The target was CheW, a bacterial chemotaxis protein that couples chemoreceptors to the kinase CheA. The site lay mostly on its beta strands and neighbouring loops, with hydrophobic side chains next to charged ones.

Target sequence: MNQPKDAPAARQGQYLSFELGGELYAVEILKVQEIRGWAPVRPLPNTPEHVKGVLDLRGVIVPIVDLRIRFGLDPGEYTPTTVIIVLAVHQDDQPLVIGVVVDSVSDVLDVAADEVRKPPRMGGHIDYRYLVGMVNRQEQMVVLLDSDQLLDPEELKDLAAEV

The starting minibinder, 90 residues long: PSEKEILDYLADKIVEAYLNPELGEEAADEINRELGVLYTSGLFEGAEPRIPTLADVKTARIALKVTGYLPPEIEDELFRRVEEKVKALQ

Backbone model:
């Protein structure tokens, strides 16, 4: 299924921003398939704490990952603003659809390459491959993420085996 | 029906989908049919009925932006009407 060339080009450089633990993060909007309200998911045995379970999305079994837990943040309560962002990601050219739980969606941002800054912290556990950079919006820093790197390869292999 | 009447009807469908999520697929189908966009019912699938808030108007608008494209004036008018209806429920 192909989008018109003008429509895909118009969306390049766009990010969907969202909140995790009071901070703003964003992913490439072209990777987003849909946004769903939070609803309890079916848990899976023997999975990491940040893997909340699976949902059946129109016949496709989609693993659900809580990014708050994945990033080592305190998971808050689920609220009416809690959503699942459904992402179509690729690792080693292998397609995978995952759902990520976030505190709320915030905005759609147009990001130019020349405004992207390097993260200010380069040491410790905060230097992850999934960090693309940062941009400033309305006096807030938004952390840009590479959707394809949100889970490491062993996590993706384990999730594929469970589903 | 005029454009404004269609947008008012669709705004009602969005609000109804929060109040009765079983109507979410119908709401998405009506929006897709009337406006010629691809919009999914994902916001409402498996959701509990609840009175929507202004945060929900924002979420619904963003959900449409990620799945479809509307001319800005149509999107603005649709969600201005959704916002009015949500405020009336508070």
């Amino acid at each position: 299924m192909n989008q018109p060339k003008d429509a895909p080009a118009a969306r390049q450089g766009q990010y969907l921003s969202f909140e995790l633990g009071g901070e703003l993060y964003a992913v490439e909007i072209l990777k987003v398939q849909e946004i769903r309200g939070w609803a309890p998911v079916r848990p899976l045995p023997n999975t990491p704490e940040h893997v909340k379970g699976v949902l059946d999305l129109r016949g496709v079994i989609v693993p659900i990952v809580d990014l708050r837990i994945r990033f080592g943040l305190d998971p808050g309560e689920y609220t009416p603003t809690t959503v699942i962002i459904v992402l179509a990601v690729h690792q080693d050219d292998q397609p995978l659809v995952i759902g990520v739980v976030v505190d709320s969606v915030s905005d759609v941002l147009d990001v130019a390459a020349d405004e992207v800054r390097k993260p200010p912290r380069m040491g410790g556990h905060i230097d992850y491959r999934y960090l693309v950079g940062m941009v400033n919006r309305q006096e807030q820093m938004v952390v840009l993420l590479d959707s394809d790197q949100l889970l490491d390869p062993e996590e993706l292999k384990d999730l594929a085996a469970e589903v | 029906p005029s454009e404004k009447e269609i947008l008012d009807y669709l705004a009602d469908k969005i609000v109804e989908a929060y109040l009765n999520p079983e109507l979410g697929e119908e709401a998405a189908d009506e929006i897709n049919r009337e406006l010629g966009v691809l919009y999914t019912s994902g916001l409402f699938e498996g959701a509990e009925p609840r009175i929507p808030t202004l945060a929900d108007v924002k979420t619904a608008r963003i959900a449409l932006k990620v799945t479809g494209y509307l001319p800005p004036e149509i999107e603005d008018e649709l969600f201005r009407r959704v916002e009015e209806k949500v405020k009336a429920l508070q």

All structures and binding outcomes below were computed, and none was measured.

In the starting model, binder helix 3 lay across the site. Its V66 sat against target I29, V32 and I35, while K58, T59 and I62 covered target V105 and S106. Binder K65 rested on target V108 and made a backbone hydrogen bond to target R11, and binder T67 touched target E34. From a binder loop, T40 hydrogen bonded to target E34, E45 formed a salt bridge with target R36, and R50 leaned on target P80. This design served as the first lead.

## Variant 1: R50->Y + I62->Y

R50->Y + I62->Y, placed in the starting design, was predicted to shift binding very unfavorably. Loop residue R50 had covered target P80, and I62 on helix 3 had covered target V105 and S106. With both tyrosines, the binder could not be placed reliably. The rings may have been too bulky, but neither could be blamed individually.

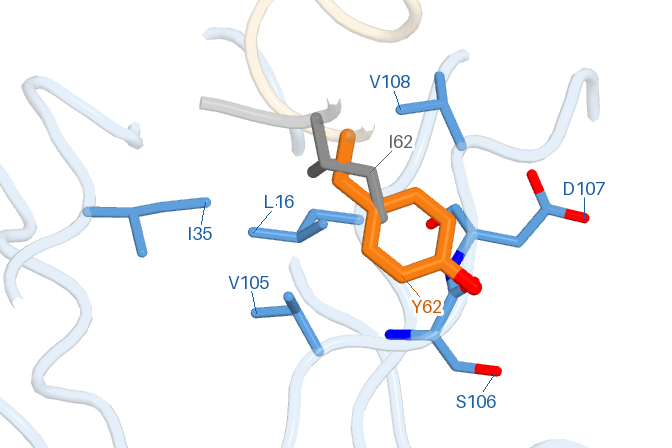
I62->Y overlaid on the earlier pose near target V105, S106 and V108, with the old side chain gray, the new one orange and target residues blue. In every panel, a dashed line is a polar contact in that particular model; a bond that most other predictions lack is treated as absent in the text.

## Variant 2: T40->K + R50->I

Following T40->K + R50->I, the binder was expected to bind far less tightly. No dependable pose emerged. Lysine might seem a natural partner for target E34, but it removed the short hydroxyl side chain that had hydrogen bonded there. Isoleucine may also have lacked arginine's reach toward target P80.

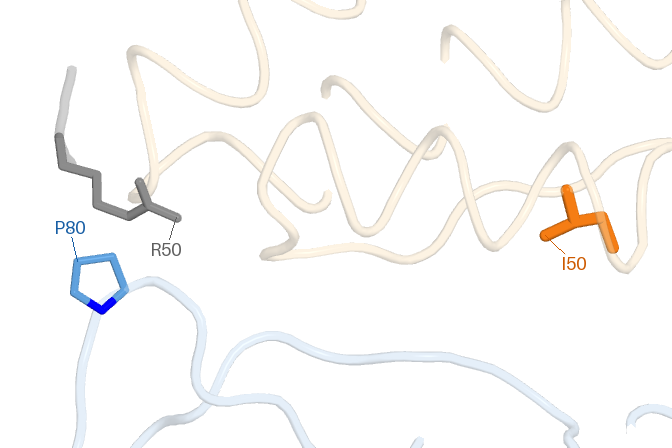
R50->I overlaid on the earlier pose beside target P80.

## Variant 3: T40->I + L43->Y

Variant T40->I + L43->Y was predicted to be strongly affinity-lowering. Isoleucine could not supply the hydrogen bond to target E34, and tyrosine enlarged a loop residue that had only grazed target I35, R36 and G37. Either could have mattered, as the pose was too uncertain to interpret.

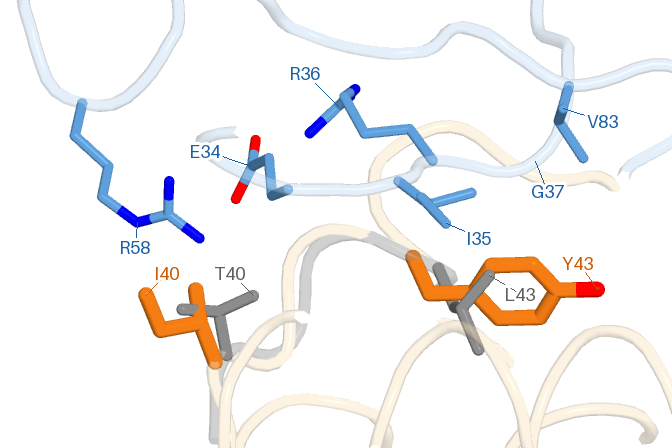
T40->I + L43->Y with target residues including E34, I35, R36 and G37.

## Variant 4: L43->G + R50->Y

For L43->G + R50->Y, the computed verdict was a large loss. The model found no convincing arrangement. Although L43 had made little contact, glycine may have loosened the loop, and tyrosine may have been a poor substitute for arginine against target P80.

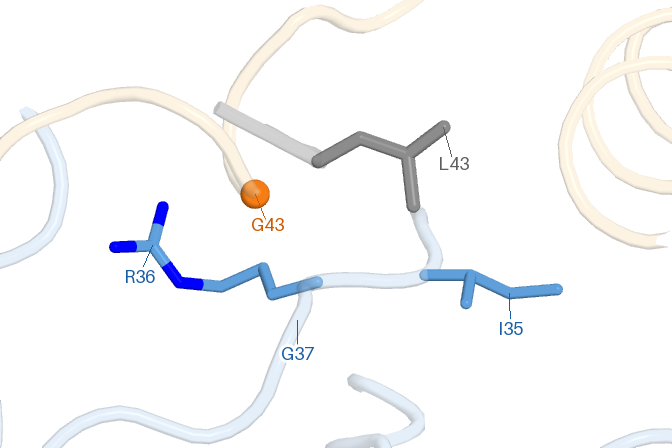
L43->G superimposed on the earlier pose near target I35, R36 and G37.

## Variant 5: Y18->F + T67->Q

Introducing Y18->F + T67->Q shifted predicted binding favorably. Position 18 on helix 1 had no lasting target contact with either ring. On helix 3, Q67 lay against target E34 as threonine had, while binder I62 lost its contact with target S106.

These contacts did not readily explain the gain, though glutamine's longer reach and amide group plausibly suited this polar edge of the site. Both mutations were carried forward in the current lead.

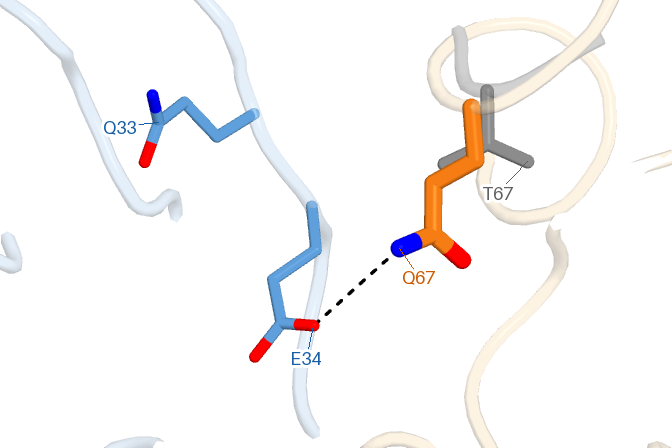
T67->Q beside target Q33 and E34.

## Variant 6: L43->F + V66->E

After L43->F + V66->E, the binder was predicted to hold CheW much less tightly than the current lead. V66 had nestled against target I29, V32 and I35, where burying a carboxylate would probably be costly. That remained an inference, since there was no trustworthy pose and the loop had also gained a phenylalanine.

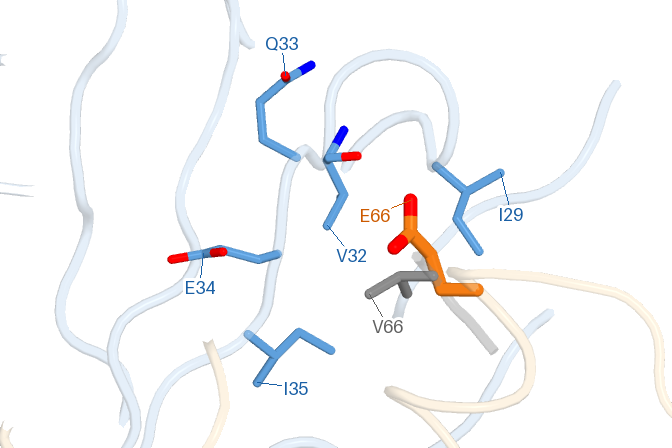
V66->E with target I29, V32, I35 and their neighbours.

## Variant 7: L43->M + V66->A

The model classed L43->M + V66->A as sharply affinity-lowering. M43 brushed the target much as leucine had. A66 still reached target I29 but no longer V32 or I35, suggesting that alanine underfilled the hydrophobic patch.

Elsewhere, binder T40 and Q67 both lost their contacts with target E34. Binder A63 picked up target I35, and binder E45 gained a salt bridge with target R58 but also came close to the like charge of target E34. The new contacts apparently did not make up for the disruption.

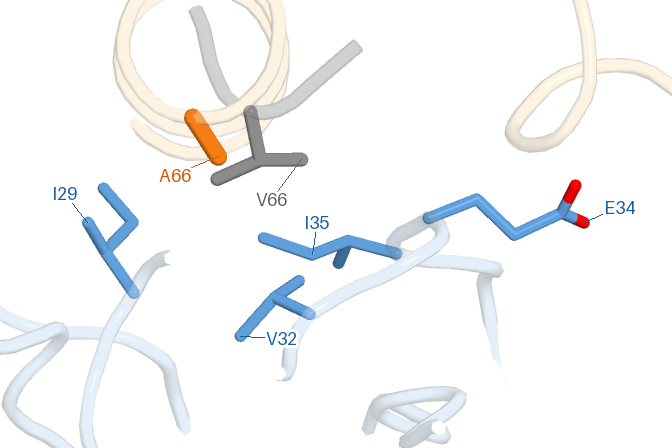
V66->A with target I29, V32, E34 and I35.

## Variant 8: F18->Y + A63->S

The predicted verdict on F18->Y + A63->S was neutral, and the current lead stayed. Position 18 remained off the interface, and S63 on helix 3 skimmed target I35 as alanine had. Since tyrosine returned at no evident cost, Q67 looked the likelier source of the gain in variant 5, although the accompanying serine kept this from being a clean test.

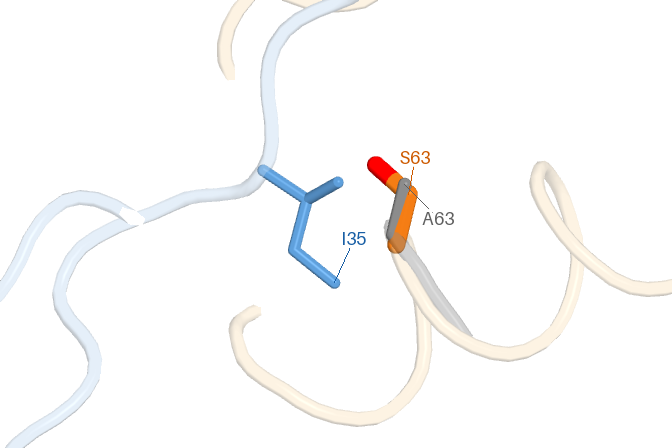
A63->S next to target I35.

## Variant 9: K58->R + V66->W

In the current lead, K58->R + V66->W shifted modelled binding very unfavorably. Arginine kept the charge at a helix 3 position that now only brushed target V105 and S106. Tryptophan was the more drastic change and may have overfilled the space at target I29, V32 and I35, but no reliable pose was available to check this.

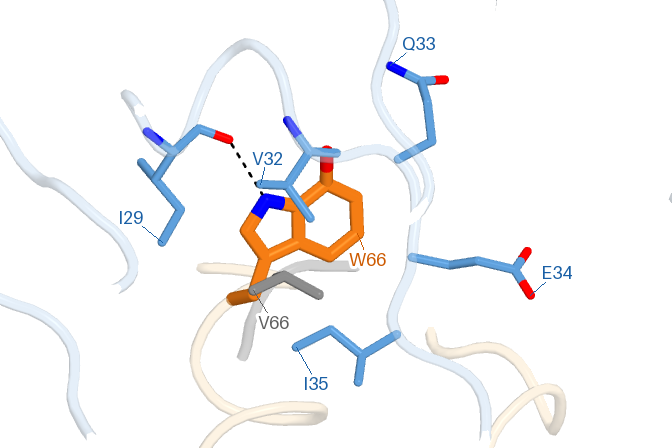
V66->W with target residues including I29, V32 and I35.

## Variant 10: K65->L + A88->E

Following K65->L + A88->E, the binder was expected to bind less tightly. L65 kept lysine's contact with target V108 and restored the backbone hydrogen bond to target R11, which the current lead lacked. Binder L43 also gained a main-chain hydrogen bond with target G37, while position 88 on helix 4 stayed off the interface.

The contacts did not account for the loss. Both mutations made the binder more negative, which may have contributed.

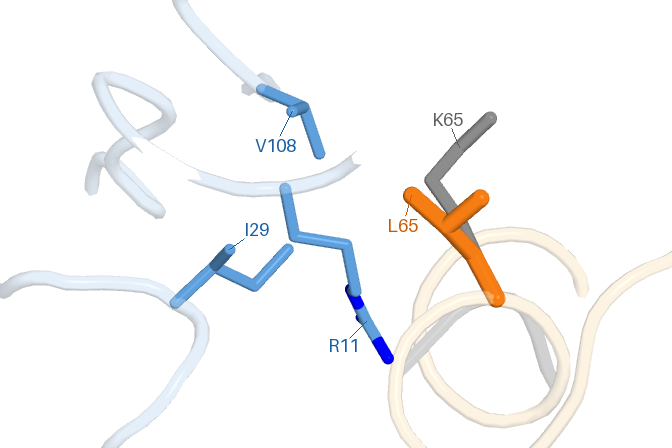
K65->L with target R11, I29 and V108.

## Variant 11: E34->N + A47->I

Variant E34->N + A47->I was predicted to be affinity-enhancing. This E34 was the binder's own, on helix 2, and neither it nor asparagine made steady contact with CheW. In the loop, I47 settled against target G37, where alanine had made no lasting contact, and the backbones of binder L43 and target G37 formed a hydrogen bond.

Glycine leaves the main chain exposed, so a branched side chain could plausibly cover it and steady the loop. The two mutations were not tested separately, and both went forward into the current lead.

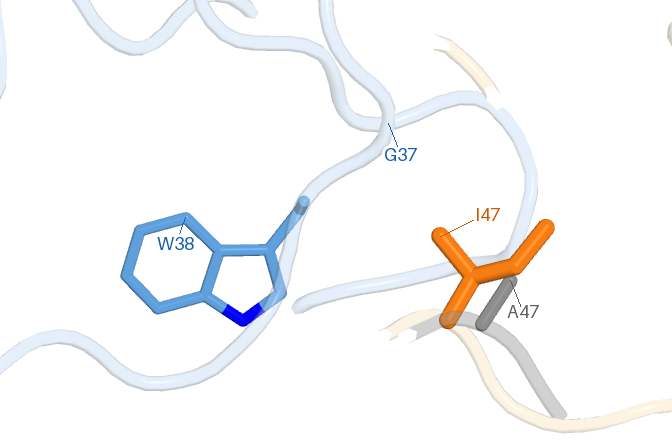
A47->I beside target G37 and W38.

## Variant 12: A63->L + Q67->Y

For A63->L + Q67->Y, the modelled verdict was a heavy loss. In the current lead, Q67 hydrogen bonded to the backbone of target Q33 and lay against target E34, while A63 just grazed target I35. The variant had no dependable pose. Tyrosine may have broken the hydrogen bond, and leucine may have wedged helix 3 away from the surface.

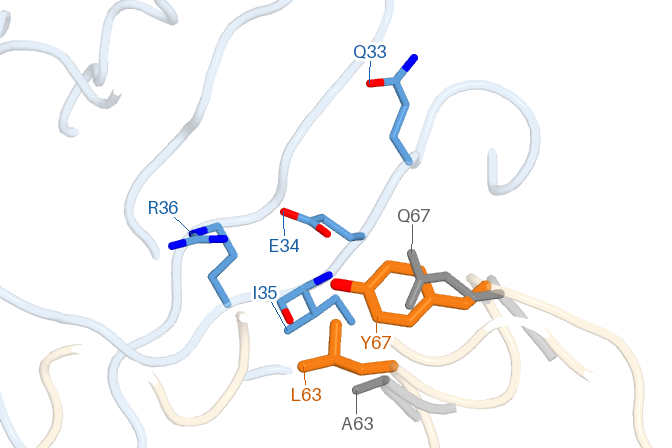
A63->L + Q67->Y overlaid on the earlier pose along target Q33, E34, I35 and R36.

## Variant 13: K13->R + I47->V

K13->R + I47->V, placed in the current lead, left predicted binding about where it was, and neither was kept. Position 13 on helix 1 made no steady contact before or after. V47 still covered target G37, suggesting that a slightly smaller branched side chain could do the same job.

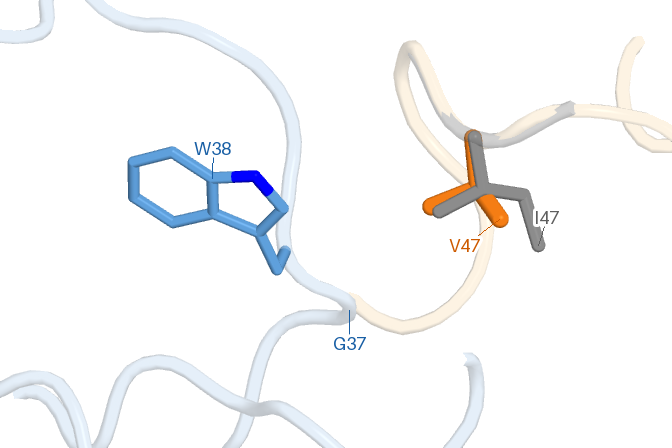
I47->V beside target G37 and W38.

## Variant 14: G46->M + I62->Y

With G46->M + I62->Y, the binder was predicted to bind far less tightly. M46 pressed against target A39, which glycine had scarcely touched. Y62 kept target S106, reached L16, D107 and V108, and hydrogen bonded to D107, but it gave up target V105.

A wider spread of contacts was therefore no guarantee of a better design. Isoleucine's fit against target V105 may have mattered more, or the loop may have needed glycine's backbone freedom.

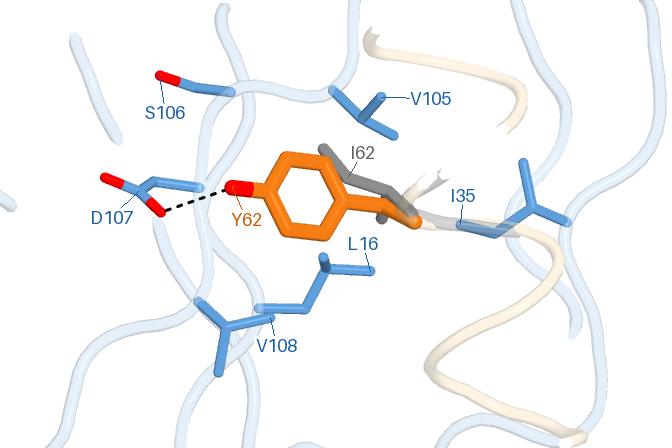
I62->Y among target L16, I35, V105, S106, D107 and V108.

## Variant 15: I47->Y + A55->L

I47->Y + A55->L was modelled as strongly affinity-lowering. I47 had rested on target G37, and A55 on helix 3 had lightly touched target T81. Both replacements added bulk, so crowding was a reasonable guess, but the binder's placement was too uncertain to show it.

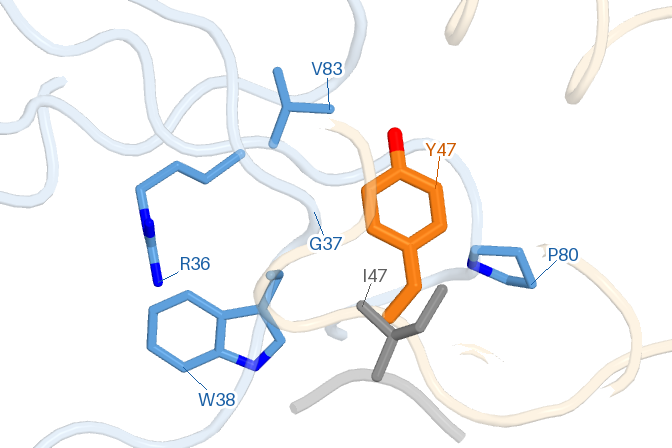
I47->Y superimposed on the earlier pose near target R36, G37, W38, P80 and V83.

## Variant 16: G46->V + Q67->Y

The computed verdict on G46->V + Q67->Y was a large loss. No convincing complex emerged. Valine would have restricted the loop near target A39, and tyrosine removed the amide that had bonded to the backbone of target Q33. Both positions had been changed in earlier losing pairs, so both remained suspects.

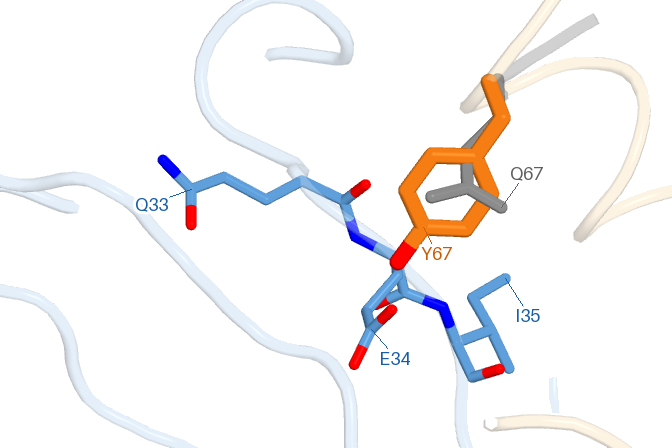
Q67->Y overlaid on the earlier pose beside target Q33, E34 and I35.

## Variant 17: T59->W + Q67->H

Putting T59->W + Q67->H into the current lead shifted predicted binding very unfavorably. Compact T59 on helix 3 had sat against target V105, where tryptophan may not have fitted. Histidine can form hydrogen bonds, but its ring may have missed glutamine's geometry at target Q33. Without a reliable pose, neither idea could be confirmed.

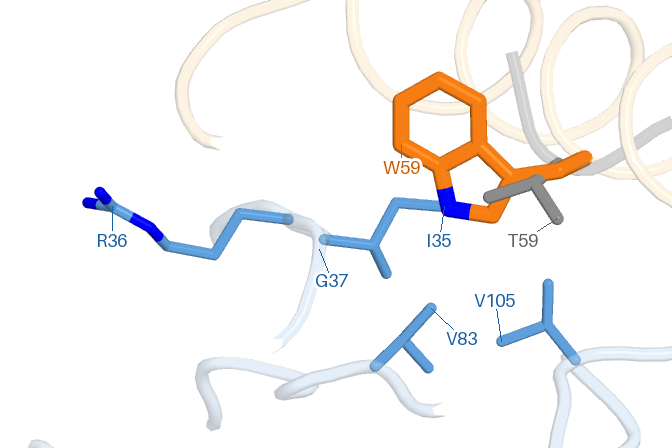
T59->W with target I35, R36, G37, V83 and V105.

## Variant 18: L64->I + G68->A

Following L64->I + G68->A, the binder was expected to bind about as tightly as the current lead, which was retained. Although both positions were on helix 3, neither made steady contact with CheW before or after, which probably explained why these modest changes were tolerated.

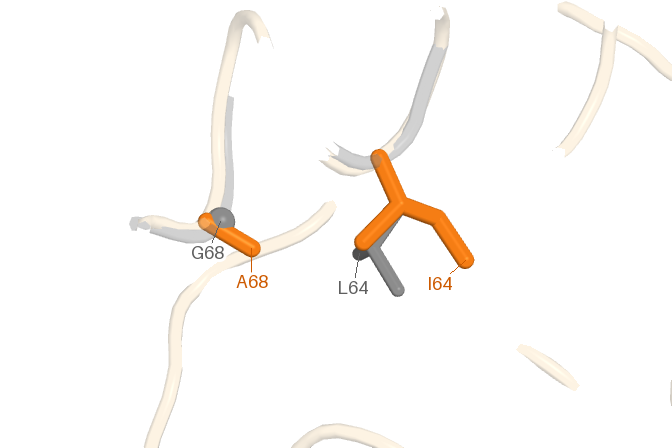
L64->I + G68->A, with no target residue near enough to be drawn.

## The best design and what CheW favored

The best design was variant 11, which carried Y18->F + E34->N + A47->I + T67->Q. It was predicted to bind far better than the starting design, and its interface was modelled with confidence.

Final sequence: PSEKEILDYLADKIVEAFLNPELGEEAADEINRNLGVLYTSGLFEGIEPRIPTLADVKTARIALKVQGYLPPEIEDELFRRVEEKVKALQ

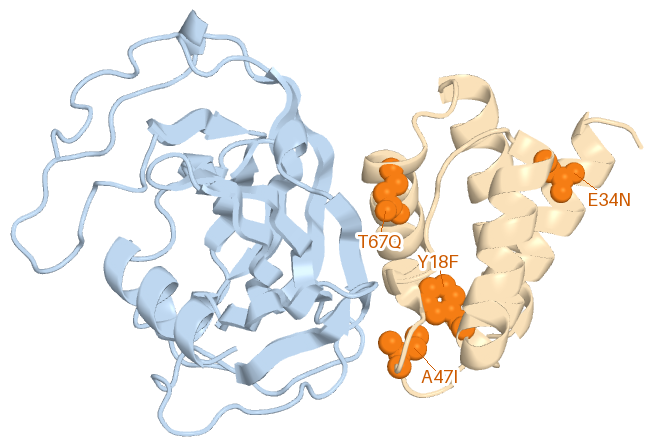
The final complex, with CheW pale blue, the binder pale orange and the side chains that differ from the start as orange spheres.

The predictions favored compact side chains where helix 3 met the hydrophobic surface: V66 against target I29, V32 and I35, I62 against target V105 and S106, and T59 against target V105. Pairs that made position 66 smaller, larger or charged all fared much worse. Binder position 63 tolerated alanine or serine. Nearby, the best design used K65 on target V108 and the flexible amide of Q67 at target E34 and the backbone of Q33.

In the binder loop, the favored arrangement had T40 donating a hydrogen bond to target E34 and acidic E45 pairing with target R36. Binder L43 bonded backbone to backbone with target G37, which isoleucine or valine at binder position 47 covered. The long side chain of binder R50 lay on target P80 and hydrogen bonded to its backbone.

The predictions argued against replacing binder T40, L43, G46 or R50, and especially against new aromatic rings at the interface, since every variant that introduced one fell far behind. Because the mutations came in pairs, these were recurring patterns rather than isolated effects of single residues.